Fitting a nanobody to a bacterial nitrogen fixation protein

The surface this nanobody covered was a patch of beta strands and neighboring loops on a nitrogen fixation protein from Alphaproteobacteria. It mixed charged side chains with leucines, prolines and exposed backbone. Every structure and binding effect described here was predicted by computer, and none was measured.

The target sequence: MRIAVTSQNFRTVTGHAGKTRRFLLYEVGADGEPNETGRLDLPKDMTVHSASPDAPHPLDDCDCIVTGSCGEGFPRKMARRHISVYVTDLTDPAAAVRAAASGRTTH

The starting nanobody: QVQLQESGGGLVQAGGSLRLSCAVSGITISDYSMYWYRQAPGKQRELVAIIMIGDRTFYADSAKGRFTISRDNTKNTVYLQMDNLKPEDTAVYYCNAIRGGDDYWGQGTQVTVSS

Predicted complex (target, then binder):
């Protein structure tokens, strides 16, 4: 399971998922443990807000996006790409990823 | 200081292959998302490929299945292997490095694919 976390500082969960350029990339295997596998700095014109909804996107490889906040249309945009959205007030990325992967809902 | 130097472009017949190189100094490429863009005459610059921190890759539709982005951290160099080239691949190809507020570009290398 591949999960991207919006993170402007690469240390904590941040918000504004549609306009964020920076993501921590995690994989969660059969053991349920989140492993940071990479980081993504999107080009300025490829934020979800700016990108064409029908064009391939670097985030398309992910099953889920974890974020502190997003606009009302963001979950719908991600659903068209088969990406779920998990909104959380957790600030630790690994904890937030673990919560999202377990199917728990937080707010 | 930071320099991105593309090379390996040239003239090739349709169906042929080229390998572009982007030699980088002043930064360590493993700390950056590295990009290839291209710009054909009279057209907007378009994304071709990304290699992310952690070595995940992404390809634009025009490149998928034909082009491969890679890097060699010991040479601090990014590559674009281009196979089965078509006339519509004719463009100046640019290397780009992004990390947060850092956004570095090379000067480009010309690729010309004859029919």
């Amino acid at each position: 399971m591949r999960i991207a976390v919006t993170s402007q500082n690469f240390r904590t969960v941040t918000g504004h998922a549609g306009k964020t350029r920076r993501f921590l990339l995690y994989e969660v295997g059969a053991d349920g443990e989140p492993n940071e596998t990479g980081r993504l700095d999107l080009p300025k014109d490829m934020t979800v807000h700016s990108a064409s909804p029908d064009a391939p996107h670097p985030l398309d490889d992910c099953d889920c996006i974890v974020t502190g906040s997003c606009g009302e249309g963001f979950p719908r945009k991600m659903a068209r790409r088969h990406i779920s959205v998990y909104v959380t007030d957790l600030t630790d990325p690994a904890a937030a990823v673990r919560a999202a992967a377990s199917g728990r809902t937080t707010h | 200081q930071v320099q991105l130097q593309e090379s390996g472009g040239g003239l090739v017949q349709a169906g042929g292959s080229l390998r572009l190189s982007c030699a980088v100094s002043g930064i360590t490429i493993s700390d950056y998302s590295m990009y290839w863009y291209r710009q054909a005459p009279g057209k907007q610059r378009e994304l071709v490929a990304i290699i992310m921190i952690g070595d995940r890759t992404f390809y634009a539709d025009s490149a998928k299945g034909r082009f491969t982005i890679s890097r060699d951290n010991t040479k601090n160099t990014v590559y674009l292997q281009m196979d089965n080239l078509k006339p519509e691949d004719t463009a100046v190809y640019y290397c780009n490095a992004i990390r947060g507020g850092d956004d570095y570009w090379g000067q480009g290398t010309q690729v010309t694919v004859s029919s």

Residues are numbered sequentially along each chain, without an antibody numbering scheme. At the start, the nanobody's three binding loops (CDR1, CDR2 and CDR3) met the target from Arg39 to Pro43, and CDR2 also reached the target's Arg2, Leu25 and Pro56 to Pro58. Each trial made one substitution in the current lead, the best design up to that point, and was compared with it.

The first trial changed tyrosine 35 to glutamate in CDR1, and computed binding went down sharply. The tyrosine had hydrogen-bonded to the backbone of the target's Asp41 and rested against Pro43. With glutamate, no reliable binding pose emerged. Losing the ring and bringing a negative charge near an aspartate may both have hurt.

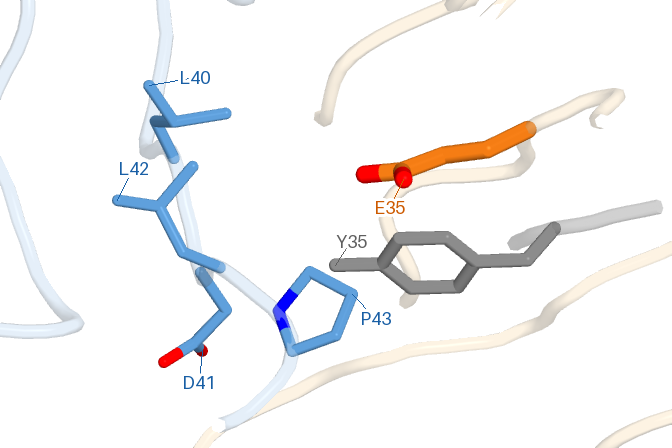
Tyrosine 35 to glutamate near target Asp41 and Pro43, with the old side chain gray, the new one orange and target residues blue. Only one of the repeated predictions is pictured each time, with dashes for its possible hydrogen bonds; only those that persist from model to model count as bonds in the text.

Changing isoleucine 53 to valine in CDR2 gave a design expected to be a stronger binder, and it became the current lead. Both residues made a backbone-to-backbone hydrogen bond with the target's Arg39 and lay against that residue. Valine is one carbon smaller, but the unchanged contacts did not explain the gain.

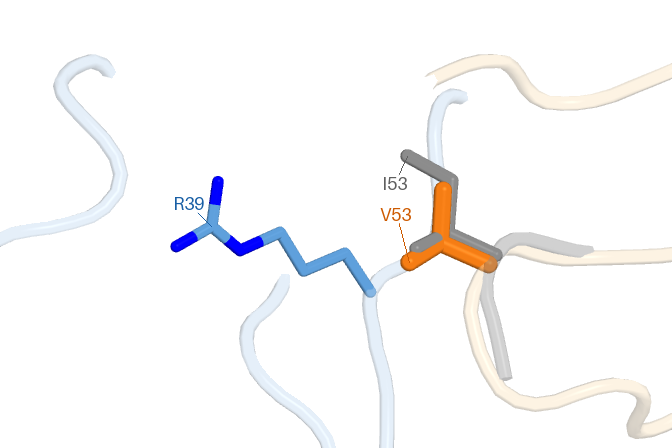
Isoleucine 53 to valine beside target Arg39.

With arginine 56 changed to glycine, also in CDR2, computed binding fell steeply. The arginine had sat near the like charge of the target's Arg2 while touching Leu25 and Asp61. The glycine variant could not be placed on the target with confidence. Those contacts, or the stiffer backbone, were probably worth more than any relief from repulsion.

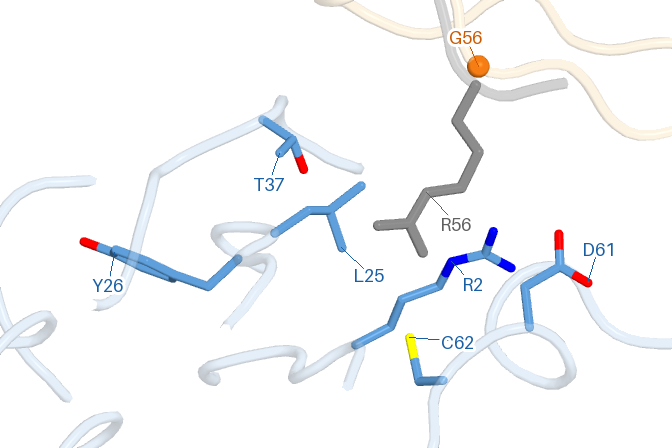
Arginine 56 to glycine near target Arg2, Leu25 and Asp61.

Changing glycine 101 to glutamate in CDR3 left computed binding about level. The glycine had only grazed the target's Arg22, whereas glutamate formed a salt bridge with it. Such pairs can gain little, since both charges give up contact with water. The substitution was not kept.

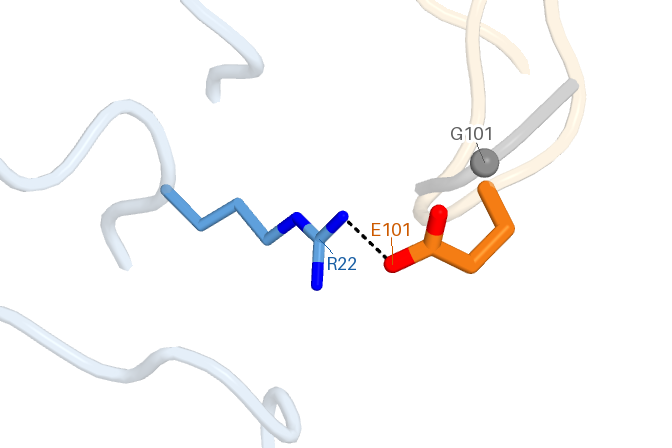
Glycine 101 to glutamate beside target Arg22.

Next door, aspartate 102 to glutamate made no real difference to computed binding and was set aside. Neither residue held a steady contact with the target, so a longer side chain with the same charge had little to act on.

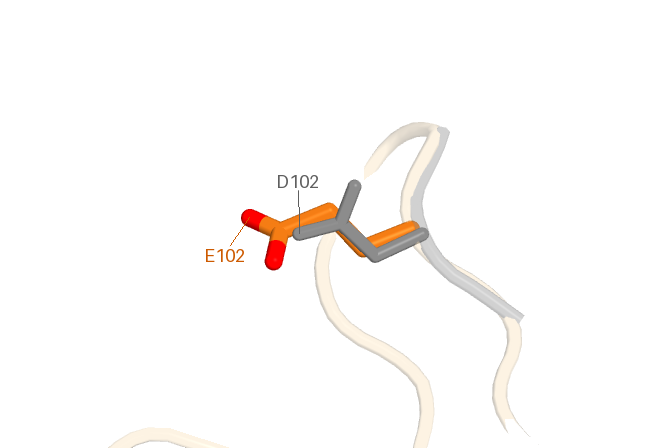
Aspartate 102 to glutamate, with no target residue close enough to show.

When serine 33 was changed to threonine in CDR1, computed binding went up by a large margin. Threonine kept serine's hydrogen bond to the backbone of the target's Asp41 and also pressed against that residue, plausibly through its extra methyl group. Elsewhere, the nanobody's Arg56 gained a salt bridge with target Asp61, and its Ile98 gained contact with target Pro43. This design, carrying Val53 and Thr33, became the current lead.

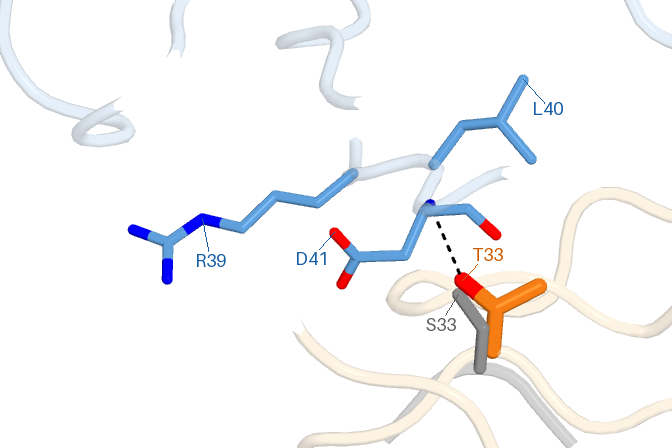
Serine 33 to threonine beside target Arg39, Leu40 and Asp41.

Glycine 54 to aspartate, in CDR2, was expected to make a much weaker binder. The glycine had just brushed the target's Thr37 and Gly38, and the variant had no dependable pose. There may have been no room for a charged side chain, or the loop may have needed a bend that glycine adopts easily.

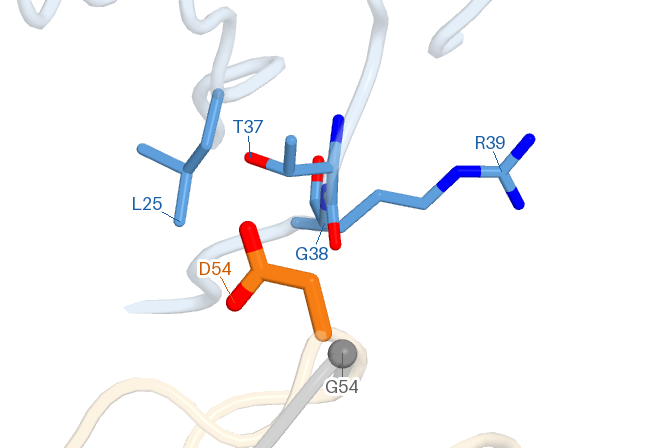
Glycine 54 to aspartate, laid onto the earlier design's pose, near target Thr37, Gly38 and Arg39.

Changing valine 53 to threonine sent computed binding far down. Threonine still hydrogen-bonded to the backbone of the target's Arg39, but valine's backbone pairing and packing were gone. The nanobody's Leu47 also lost touch with target Met46, and new hydrogen bonds from its Arg56 to target Thr37 and its Gly100 to target Arg21 did not compensate. Threonine is shaped much like valine, which suggested that this spot preferred a nonpolar group.

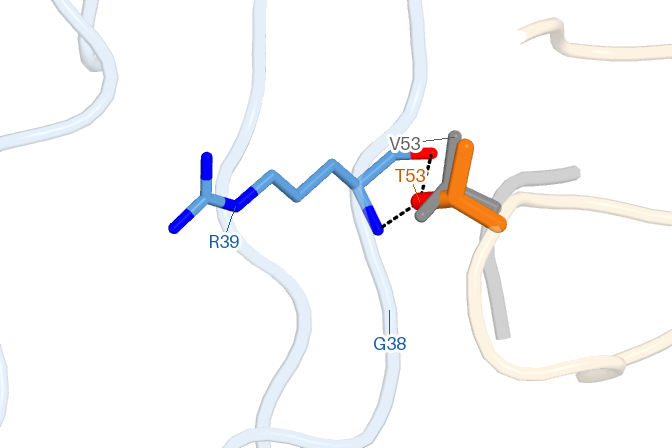
Valine 53 to threonine beside target Gly38 and Arg39.

After glycine 100 was changed to aspartate in CDR3, the design was expected to bind much more weakly. Aspartate kept glycine's backbone hydrogen bond to the target's Asp41 and added packing, a hydrogen bond and a salt bridge with Arg22. It also put a negative charge close to Asp41. That repulsion, or the loss of glycine's flexibility, apparently outweighed the added contacts.

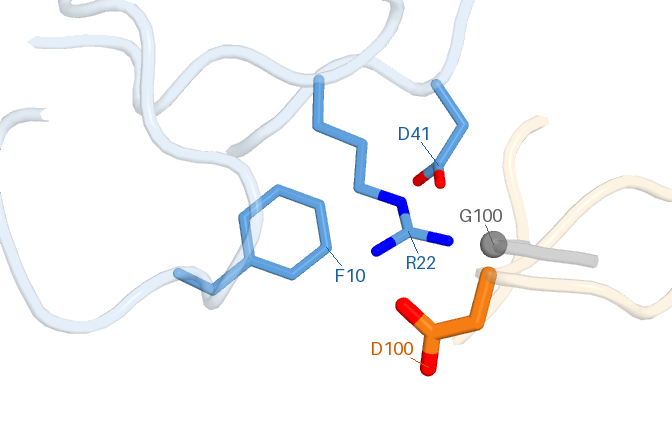
Glycine 100 to aspartate near target Arg22 and Asp41.

Isoleucine 98 to phenylalanine, in the same loop, lowered computed binding greatly. Isoleucine had leaned on the target's Asp41 and Pro43. The ring touched both plus Leu42, and the nanobody's Tyr37 picked up target Met46. The contacts did not account for the drop, though the bulkier ring may have fitted less comfortably.

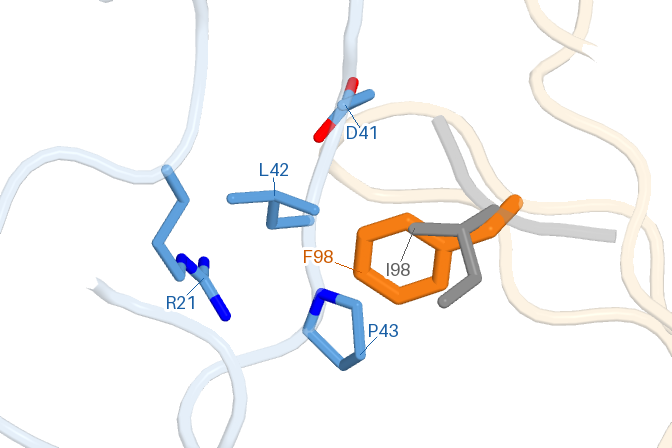
Isoleucine 98 to phenylalanine against target Asp41, Leu42 and Pro43.

Glycine 101 to glutamate was tried again, now with Thr33 present, and computed binding went up. The glycine had no stable contact here. Glutamate formed a salt bridge with the target's Arg21, rather than Arg22 as before, and the backbone of the nanobody's Gly100 gained a hydrogen bond to Arg21 too. The value of this charge seemed to depend on how the loop sat and which arginine it met. Glu101 joined Thr33 and Val53 in the current lead.

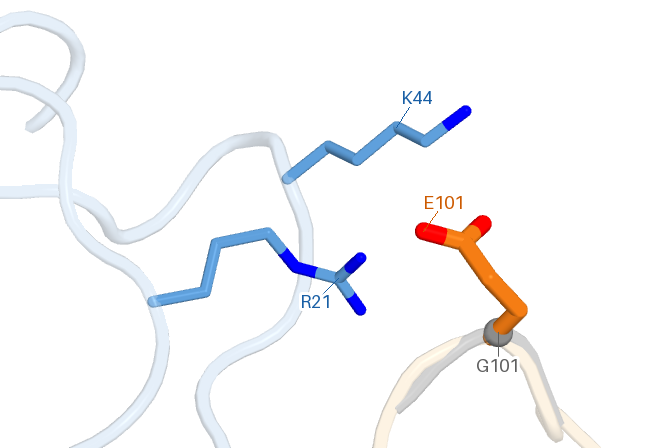
Glycine 101 to glutamate near target Arg21 and Lys44.

Changing threonine 33 to aspartate produced what was expected to be a far weaker binder. Threonine had both hydrogen-bonded to and packed against the target's Asp41, while the variant found no convincing pose. Unlike serine and threonine, aspartate has no hydroxyl to donate a hydrogen bond, and its charge probably repelled Asp41.

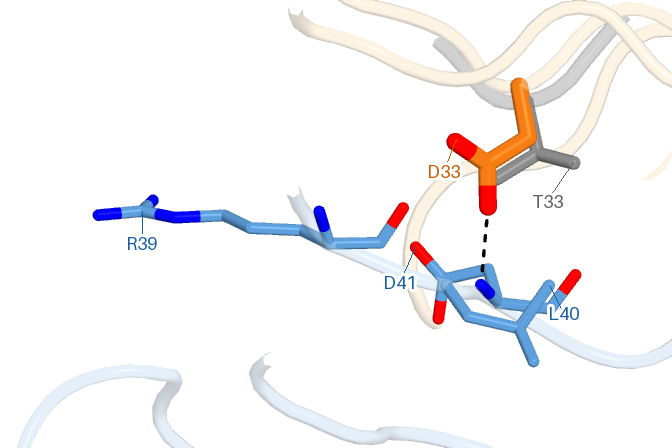
Threonine 33 to aspartate beside target Arg39, Leu40 and Asp41.

Valine 53 to threonine was repeated with Glu101 in place, and computed binding dropped heavily. Once more, backbone pairing and packing with the target's Arg39 gave way to a hydrogen bond to its backbone. The same result in a different lead strengthened the case for a nonpolar side chain.

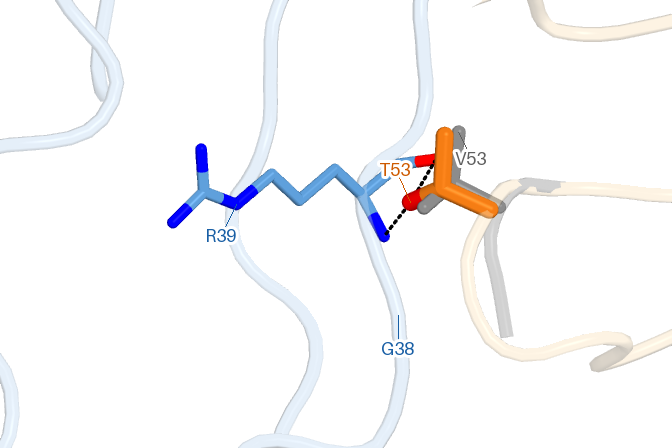
Valine 53 to threonine near target Gly38 and Arg39.

With threonine 57 changed to valine in CDR2, computed binding was essentially unchanged, and the current lead stayed. Both residues only skimmed the target's Asp61. Exchanging a hydroxyl and a methyl group evidently mattered little at the fringe of the interface.

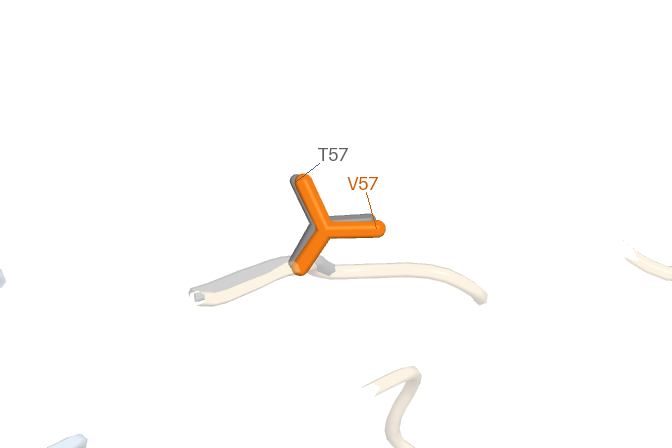
Threonine 57 to valine, with no target residue near enough to show.

Changing arginine 99 to serine in CDR3 brought computed binding down a long way. The arginine had been near the like charge of the target's Arg22, and serine made only glancing contact with Arg22 and Asp41. Meanwhile, the nanobody's Thr33 lost its packing on target Asp41, and its Gly100 lost the hydrogen bond to target Arg21. The arginine may have helped hold these neighbors in position.

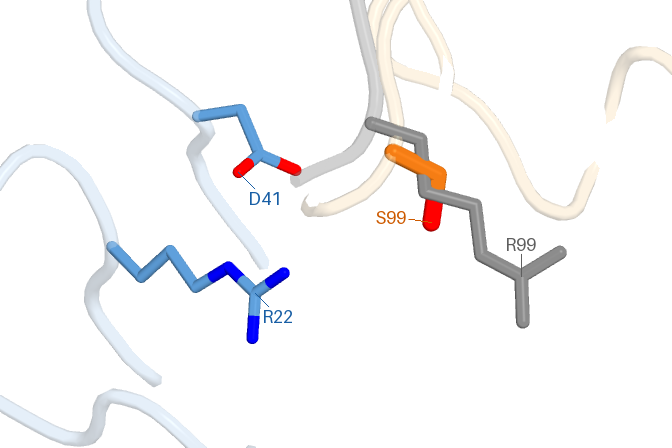
Arginine 99 to serine near target Arg22 and Asp41.

Phenylalanine 58 to leucine, in CDR2, was expected to give a weaker binder and was not kept. The ring had covered the target's Pro56, His57 and Pro58, whereas leucine touched Pro58 and Asp61. The nanobody's Met52 gained contact with target Leu25, and its Glu101 a salt bridge with target Lys44, but these were not enough. A flat aromatic face probably suited the proline-rich loop better.

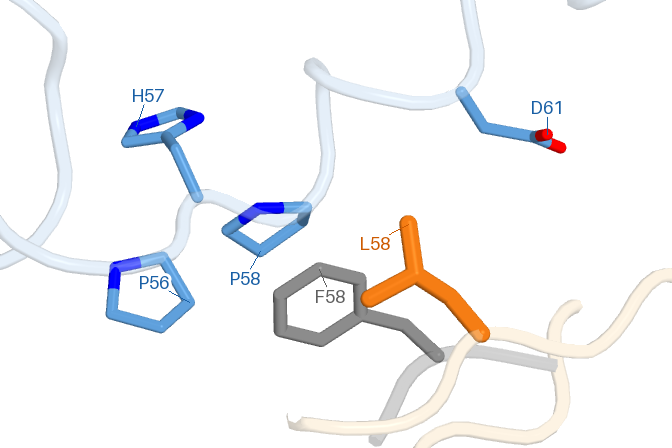
Phenylalanine 58 to leucine near target Pro56, His57, Pro58 and Asp61.

The best design overall combined isoleucine 53 to valine, serine 33 to threonine and glycine 101 to glutamate. It had a confidently predicted interface and was expected to be a much stronger binder than the starting nanobody.

The final sequence: QVQLQESGGGLVQAGGSLRLSCAVSGITISDYTMYWYRQAPGKQRELVAIIMVGDRTFYADSAKGRFTISRDNTKNTVYLQMDNLKPEDTAVYYCNAIRGEDDYWGQGTQVTVSS

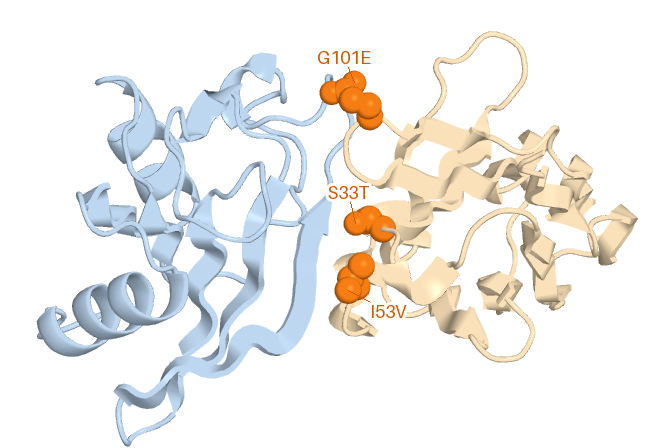
The final complex, with the target pale blue, the nanobody pale orange and the side chains that differ from the start as orange spheres.

The predictions favored a binder that gripped the target from Arg39 to Pro43 with backbone hydrogen bonds and close packing. On the nanobody, that meant a small nonpolar valine at 53 against target Arg39, with Met52 on target Leu40. Around target Asp41, it meant hydroxyl groups from Thr33 and Tyr35, a branched isoleucine at 98 and glycine at 100. An aromatic ring at 58 suited the target's proline-rich loop, and glutamate at 101 helped when it reached target Arg21.

The same predictions argued against acidic side chains at nanobody positions 33, 35 and 100, all near target Asp41. They also disfavored aspartate in place of Gly54, a polar side chain at 53 and a bulky ring at 98. The nanobody's Arg56 and Arg99 were better kept than cut short, despite the like charges nearby, while positions 57 and 102 tolerated conservative substitutions.